The target is a MarR family transcriptional regulator from Ligilactobacillus.

Target sequence: MDNMNKSTIEYLVAKFNRKIRLSLNRELLKYGLNEANFYYLFVVINNPGINQVQMIKLLDREQSIVTKQISNLVKNGWLEKRKSTTDHRQTELYPTSKTLDNIDDITEITEKVSAEVTSNLSEKESATLQKLLQKVL

Starting nanobody, numbered sequentially rather than by an antibody scheme: EVQLVESGGGVVQPGRSLRLSCAASGFIFSIFRMSWVRQAPGKGLEWIGDILRNGKTKYNPSLKSLVTISRDDSTNTLYLQMNSLRAEDTAIYYCAKIAYKGFPDIDLWGKGTLVTVSS

Predicted starting complex, target first:
């Protein structure tokens, strides 16, 4: 069987990302999280005390989007803001007990999603895909 | 300063048990997953196992019956219990901190502690 596909990598990656995002949204629904905001928890837990300027830089997203997502995560009890002791105009973000108590389960969800979206690949093929993606990133 | 310091290595007879410790400082130990990794002379790194915040463990299948990982968040200490030691368990043993969705996954390594199993 000749499986020559002329689709560009840009198109294929976009379709793969959509498959990932749909699965994440489904699995994260019970937490009130989605593919757009769950990763913010990992950023903050890895960097307790991070401010919004630093988060925008790390996430490489528009300030308005980042600000809105942070506000929602604070409102919903995942993150808390504390006023910086060194720069009173800056707020620092910390994970709440809700985040700490659930982060391992959320991590497992990401592992489950990764396995689902690559379920058509052998273990060898999946490992190769991961290595190739790491190489381009 | 952020660091991991392993201890408890040394020379041990085959068939004996040994417990390694890893003291963590400079970061909030209780919120991170931790790992043990070893490197035998002339070989690559071999993953031993991970431990989550809640104490759940995941082990390298080839080592699962021989090792137990535990943690004490009150003392910021990670432990590796090894039983029925063999000559092939001679290695430098490292503890490691696992970032949540980091690249690379391990973002901090200890200096290692040498375990020699003499026959």
């Amino acid at each position: 069987m000749d499986n020559m596909n002329k689709s560009t990598i840009e198109y294929l990656v976009a379709k793969f990302n959509r498959k990932i995002r749909l699965s994440l949204n489904r699995e994260l629904l019970k937490y009130g999280l989605n593919e757009a905001n769950f990763y913010y928890l990992f950023v903050v837990i890895n960097n307790p005390g991070i401010n919004q300027v630093q988060m925008i830089k790390l996430l490489d997203r528009e300030q308005s989007i980042v600000t809105k997502q942070i506000s929602n995560l604070v409102k919903n009890g995942w993150l808390e803001k504390r006023k910086s002791t060194t720069d009173h105009r800056q707020t620092e973000l910390y994970p709440t007990s809700k985040t700490l108590d659930n982060i391992d389960d959320i991590t497992e969800i990401t592992e489950k999603v990764s396995a689902e979206v690559t379920s058509n690949l052998s273990e060898k093929e999946s490992a190769t895909l991961q290595k190739l993606l790491q190489k381009v990133l | 300063e952020v660091q991991l310091v392993e201890s408890g290595g040394g020379v041990v007879q085959p068939g004996r048990s040994l417990r390694l410790s890893c003291a963590a400082s400079g970061f909030i130990f209780s919120i991170f997953r931790m790992s043990w990794v070893r490197q035998a002379p002339g070989k690559g790194l071999e993953w031993i196992g991970d431990i989550l915040r809640n104490g759940k463990t995941k082990y390298n299948p080839s080592l699962k019956s021989l090792v137990t990982i535990s943690r004490d968040d009150s003392t910021n200490t990670l432990y590796l219990q090894m039983n029925s030691l063999r000559a092939e368990d001679t290695a430098i043993y490292y503890c490691a901190k696992i970032a949540y969705k980091g690249f690379p996954d391990i973002d901090l390594w200890g200096k290692g502690t040498l375990v020699t199993v003499s026959s």

Every structure and every change in binding described here is a computational estimate, not a measurement.

Round 1 tests F32L/L52V/Y100D. The variant is predicted to bind worse and is dropped, leaving the start as the working design. In the starting binder, F32 rests on target N46, L52 lies against target D104, and Y100 covers target F42, I45 and I103 while its backbone hydrogen-bonds to N46. The variant has no reliable bound model. A charged aspartate seems a poor match for that hydrophobic patch, though the other replacements may share the blame.

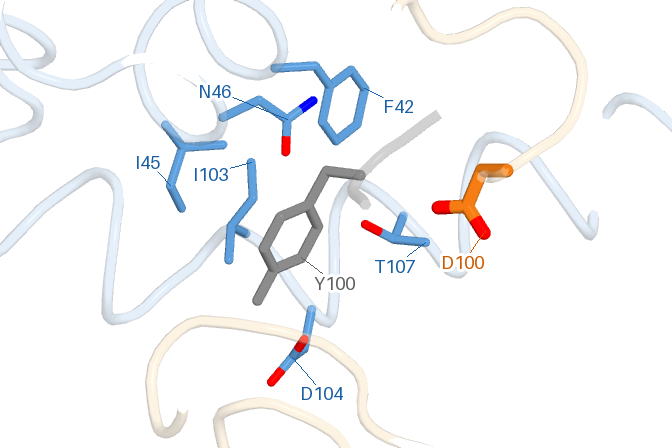
Y100D overlaid on the earlier pose near target F42, I45 and I103, with the old side chain gray, the new one orange and target residues blue. Here and below, any dashes link polar atoms that lie close in one sampled model; the text follows the consensus of the predictions, so the two can differ.

Round 2 makes the single replacement I31M, which weakens the predicted association relative to the working design. Binder I31, in CDR1, sits against target I45 and L100. Methionine is also hydrophobic, but unbranched and more flexible. Its placement is uncertain, yet the result suggests that hydrophobicity alone is not enough here.

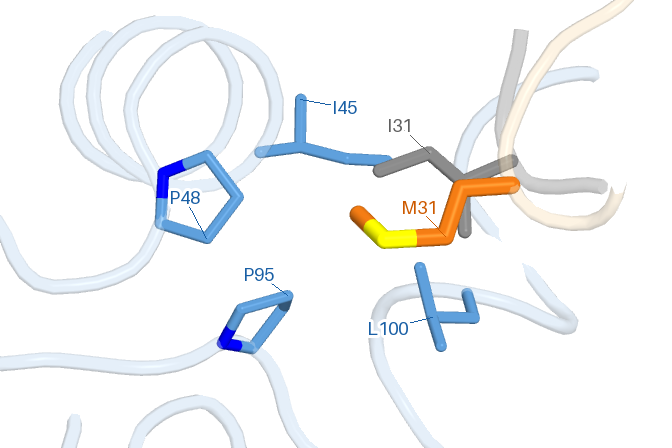
I31M beside target I45, P48, P95 and L100.

In round 3, the computed effect of F32L/R53L/A99T on binding is detrimental. Binder R53, in CDR2, leans on target L100 and hydrogen-bonds to its backbone. Binder F32 contacts target N46, which binder A99 only grazes. No dependable pose emerges, but a leucine side chain cannot donate arginine's hydrogen bond, which is one plausible cost.

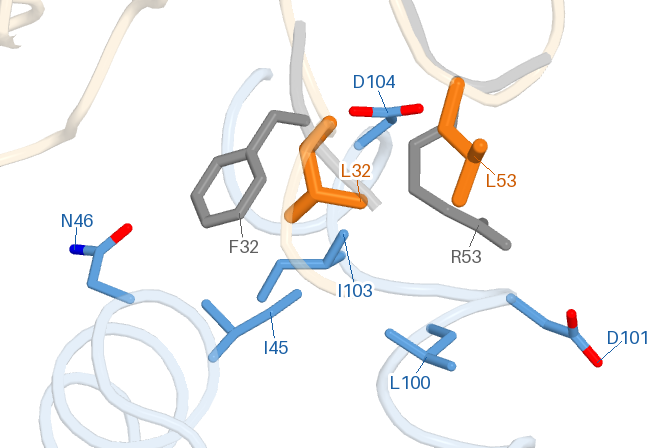
R53L and F32L overlaid on the earlier pose, with target N46, L100 and D104.

Round 4 tries I31V/F32I/Y100F, a variant predicted to bind far worse and set aside. Each replacement keeps a nonpolar surface but trims a side chain that touches the target around I45 and N46. The new contacts cannot be established, so the loss cannot be assigned to the missing tyrosine hydroxyl or any other single change. Modest chemical changes can be costly in combination.

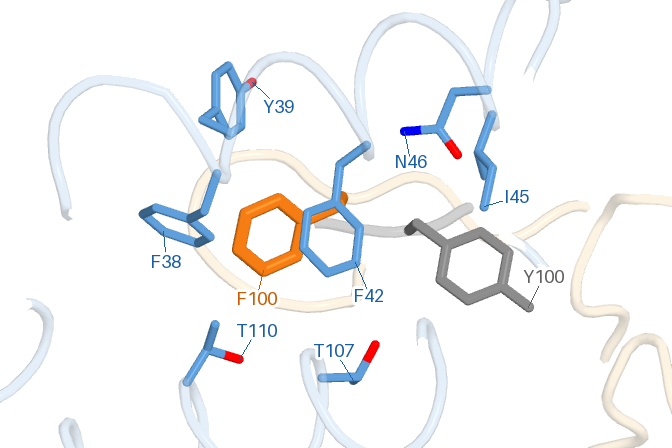
Y100F among target Y39, F42, I45 and N46.

Round 5 introduces I31L/R33H/N54Y, and the modelled association is weaker than that of the working design. Leucine reshapes the side chain facing target I45 and L100. Binder R33 and N54 only brush target D104, with R33 also near target T107. Without a trustworthy pose for the variant, the contacts leave the cause open.

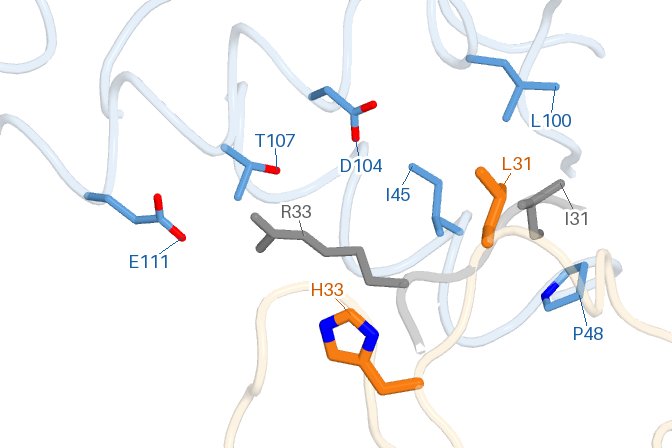
I31L and R33H with target I45, L100, D104 and T107.

In round 6, the predicted effect of K101G is favorable, and the variant becomes the working design. Binder K101, in CDR3, lies along target Y39, F42 and T110, hydrogen-bonding to T110 and, through its backbone, to Y39. Glycine makes only glancing contact with Y39 and F42, so the contacts do not explain the gain. Perhaps glycine lets the loop relax, or avoids the cost of partly burying a charge.

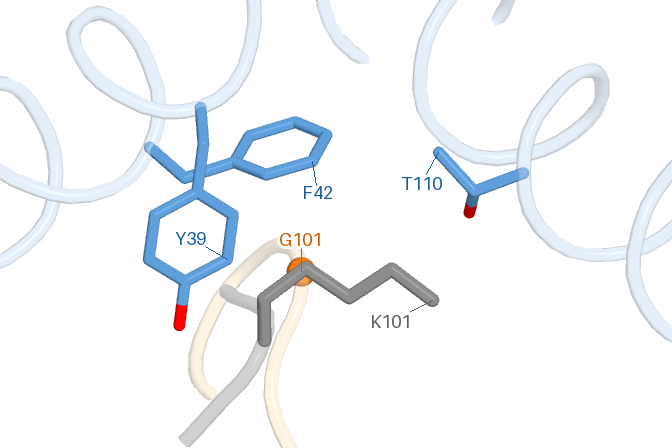
K101G next to target Y39, F42 and T110.

Round 7 tests I28V/Y100R/F103Q. This variant is expected to bind better and is kept. Binder R100 preserves tyrosine's contacts, presumably using its aliphatic stem, and adds a salt bridge to target D104 and a hydrogen bond to target T107. Binder residue 28 moves from target P48 to L100, while binder Q103 gives up phenylalanine's faint contact with target Q130 and Q134.

The pose also shifts. Binder F27 reaches target P48, binder K97 hydrogen-bonds to the backbone of target N46, and binder R53 leaves target L100 for a salt bridge with D104. Charge pairing may help, but no replacement is tested alone.

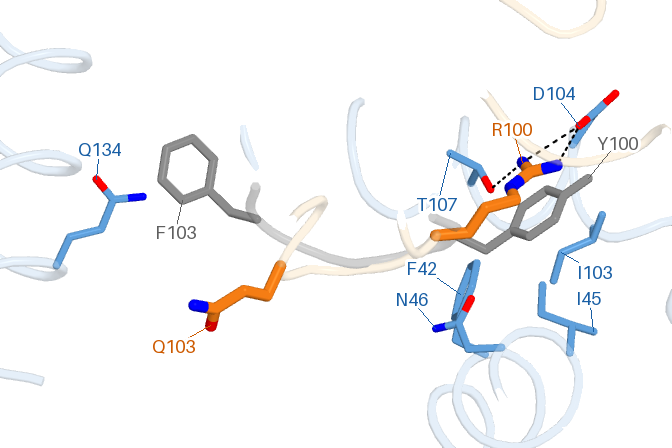
Y100R and F103Q with target F42, I45, D104, T107 and Q134.

Round 8 applies I31Y/R100Y/Q103F, which strengthens the predicted association relative to the working design and is carried forward. Where binder I31 touches only target I45, Y31 spreads across I45, P48, P95 and L100. Binder Y100 gives up arginine's links to target D104 and T107 but holds the hydrophobic patch, and binder F103 settles against target Q130 and Q134.

The pose moves again. Binder R33 forms a salt bridge with target E111, binder L52 meets target D104, and binder R53 regains its hydrogen bond to the backbone of target L100. Binder F27, V28 and F32 lose contact with target P48, L100 and I45, respectively. Since two replacements restore starting residues, the working design is now the start plus I28V/I31Y/K101G.

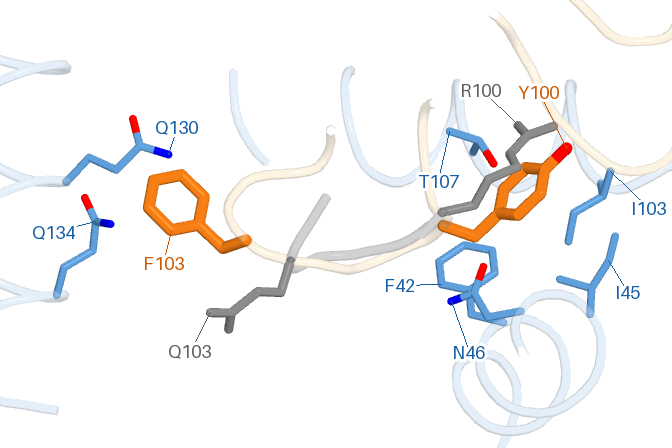
R100Y and Q103F with target F42, I45, I103, Q130 and Q134.

In round 9, the computed effect of Y31A/L52K/A99I is strongly detrimental. Alanine removes the ring spanning target I45, P48, P95 and L100, and isoleucine adds bulk near target N46. Lysine at binder position 52 might seem a natural partner for target D104, but there is no credible pose to show such a pair. Any benefit it offers is outweighed.

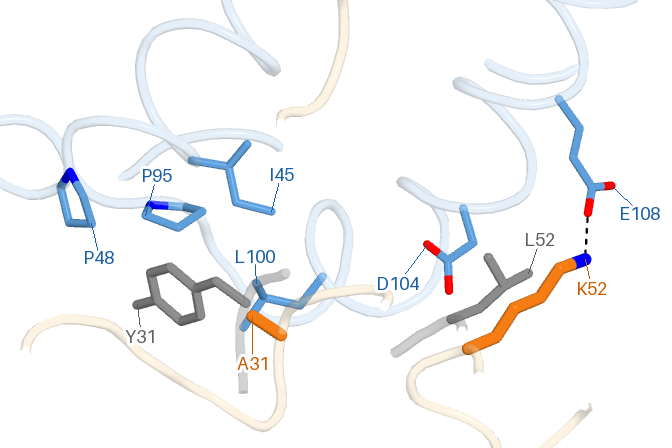
Y31A and L52K near target I45, P48, P95, L100 and D104.

Round 10 tries L52W/N54S/G101L. The variant is predicted to bind far worse and is discarded. Binder W52 stays against target D104, and binder S54 gains a backbone hydrogen bond to it. In the working design, G101 has a backbone hydrogen bond to target Y39, which leucine loses. Elsewhere, binder G102 and P104 gain contacts with target T110 and E111, while binder R53 and F103 lose packing against target D104 and Q134. New contacts evidently need not repay those they displace.

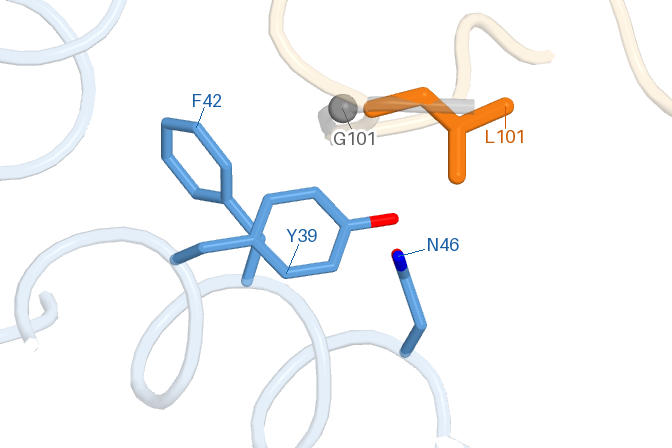
G101L beside target Y39, F42 and N46.

Round 11 introduces Y31L/L52R/R53A, greatly weakening the modelled association relative to the working design. Binder R53 normally touches and hydrogen-bonds with both target L100 and D104, a span beyond alanine's reach. The ring at binder position 31 also goes, and the arginine moved to position 52 does not rescue the combination. These readings are tentative because the variant cannot be placed reliably.

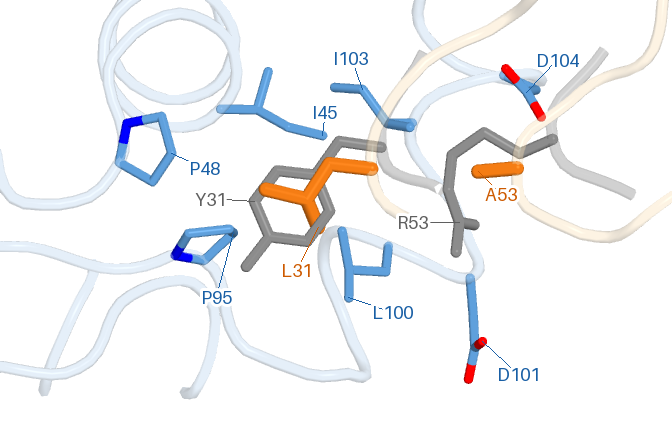
Y31L and R53A with target I45, P48, L100 and D104.

In round 12, the predicted effect of Y31I alone is strongly detrimental. Isoleucine keeps contact with target L100 but not I45, P48 or P95, and binder R53 loses its packing and backbone hydrogen bond with target D104. This reversal isolates the value of Y31. A broad, flat ring probably suits a surface of prolines and aliphatic side chains, and it may also help hold CDR2 in place.

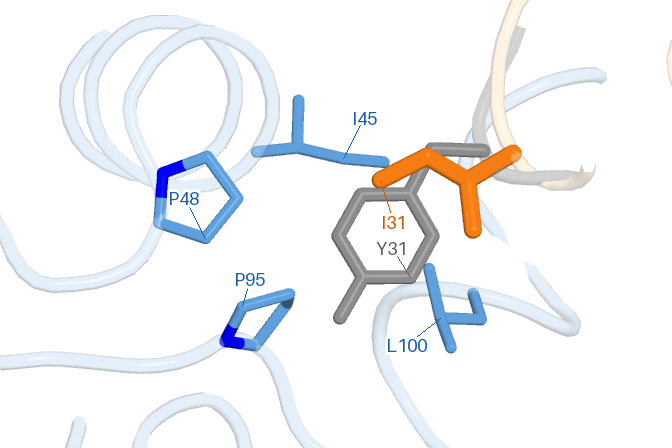
Y31I against target I45, P48, P95 and L100.

Round 13 tests G101K, a variant expected to bind far worse and therefore dropped. The restored lysine does not recover the contacts it has in the starting design. It merely skims target Y39 and F42, and the backbone hydrogen bond to Y39 disappears. Binder R53 and F103 also lose packing against target D104 and Q134, as in round 10. Together with round 6, this suggests that a long side chain here hinders the seating of the binder.

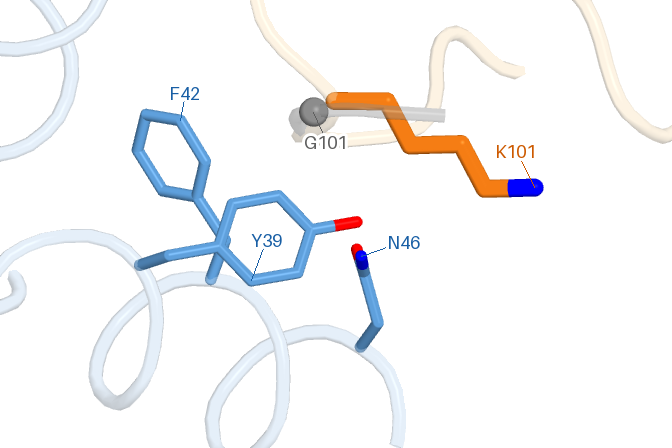
G101K beside target Y39, F42 and N46.

Round 14 applies R53D/G101D/F103V, and the computed association falls far below that of the working design. Aspartate at binder position 53 would put negative charge near target D104, and the other aspartate replaces the glycine next to target Y39. Valine shortens the side chain that reaches target Q130 and Q134. Repulsion and lost packing are both plausible, though no firm pose is available to distinguish them.

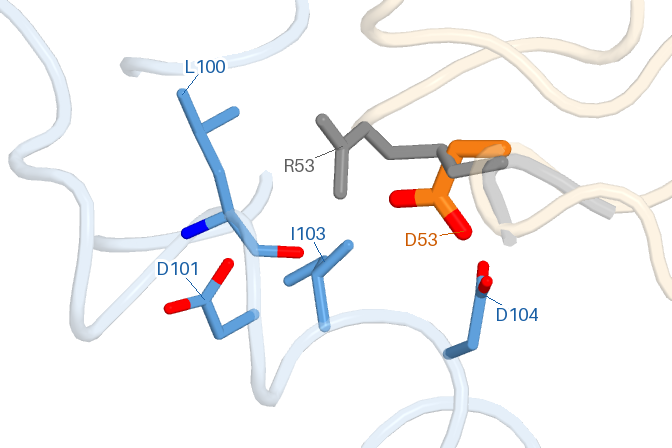
R53D overlaid on the earlier pose, with target L100, D101, I103 and D104.

In round 15, the effect of Y31P on predicted binding is strongly detrimental. Of tyrosine's broad footprint, proline retains only a light touch on target L100. Binder R53 again loses its hold on target D104, and a new hydrogen bond from binder Y100 to D104 does not compensate. Proline may constrain the loop, but the resemblance to Y31I points to the missing ring as the simpler explanation.

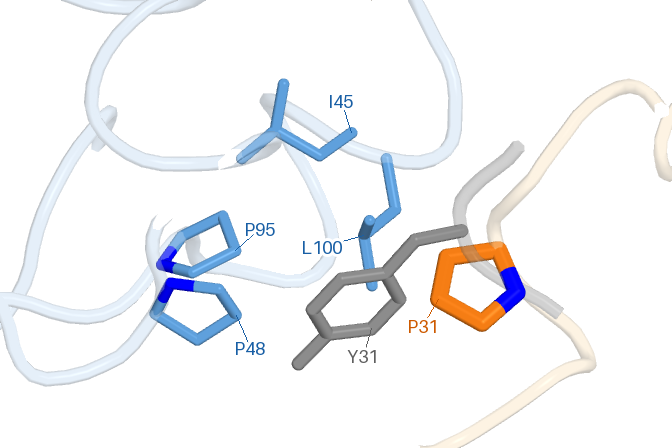
Y31P near target I45, P48, P95 and L100.

Round 16 tries Y31L/R53A/N54K. The variant is modelled as binding far worse and is not kept. Binder L31 reaches target P48 and L100 but misses I45 and P95, binder A53 makes no lasting contact, and binder F103 slips from target Q134. Binder K54 does settle on target L100 and D101, forming a salt bridge with the latter. That new charge pair appears insufficient to offset the losses.

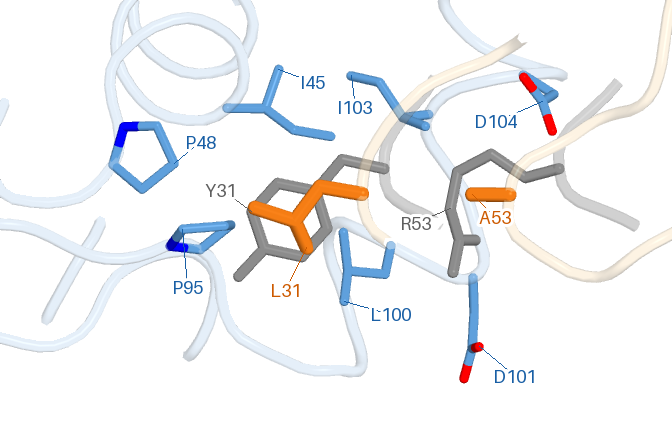
Y31L and R53A among target P48, L100, D101 and D104.

Round 17 introduces V28I/Y31R/A99Y, which sharply weakens the predicted association relative to the working design. Binder V28 and A99 lie at the fringes of target P48 and N46, and both become larger. Arginine puts a flexible, charged side chain where binder Y31 covers a nonpolar surface. Either crowding or mismatched chemistry could be responsible, as the bound arrangement is unresolved.

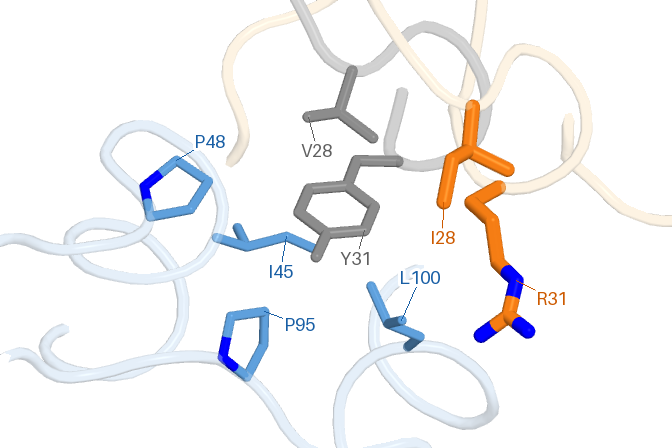
Y31R and V28I with target I45, P48, P95 and L100.

The best design overall comes from round 8. It carries I28V/I31Y/K101G, has a confidently modelled interface, and is predicted to bind far better than the start.

Final sequence: EVQLVESGGGVVQPGRSLRLSCAASGFVFSYFRMSWVRQAPGKGLEWIGDILRNGKTKYNPSLKSLVTISRDDSTNTLYLQMNSLRAEDTAIYYCAKIAYGGFPDIDLWGKGTLVTVSS

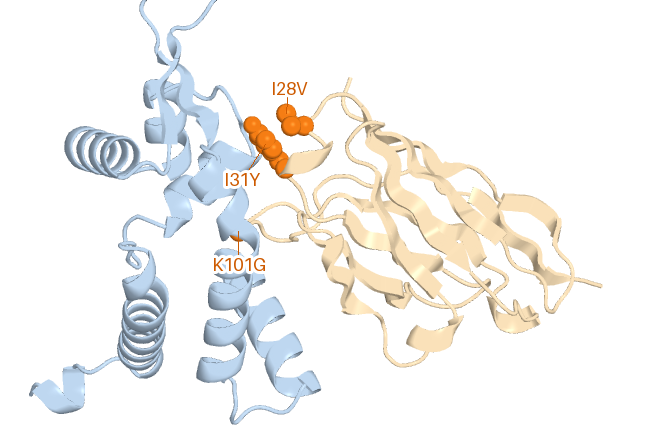
The whole final complex, with the target pale blue, the binder pale orange and side chains that differ from the start as orange spheres.

For this target, the predictions most clearly favor tyrosine at binder position 31, covering target I45, P48, P95 and L100, and glycine at binder position 101, whose backbone approaches target Y39. Single replacements support both choices.

The remaining preferences rest on modelled contacts and combined replacements. Binder position 100 suits a large side chain that can cover target F42, I45 and I103 while its backbone bonds to N46. Tyrosine fills this role in the best design, and arginine also appears in an improved variant. Binder R53 bridges target L100 and D104, with binder L52 packing alongside. Binder F32 and F103 lay aromatic side chains against target N46 and the Q130 and Q134 pair, respectively, and binder R33 supplies a positive partner for target E111. The separate contribution of binder V28 is unknown.

The predictions argue against aliphatic residues or proline at binder position 31 and long side chains at 101. Less directly, they disfavor aspartate at 53 or 100, shortening R53, and trading broad nonpolar packing for an extra polar contact.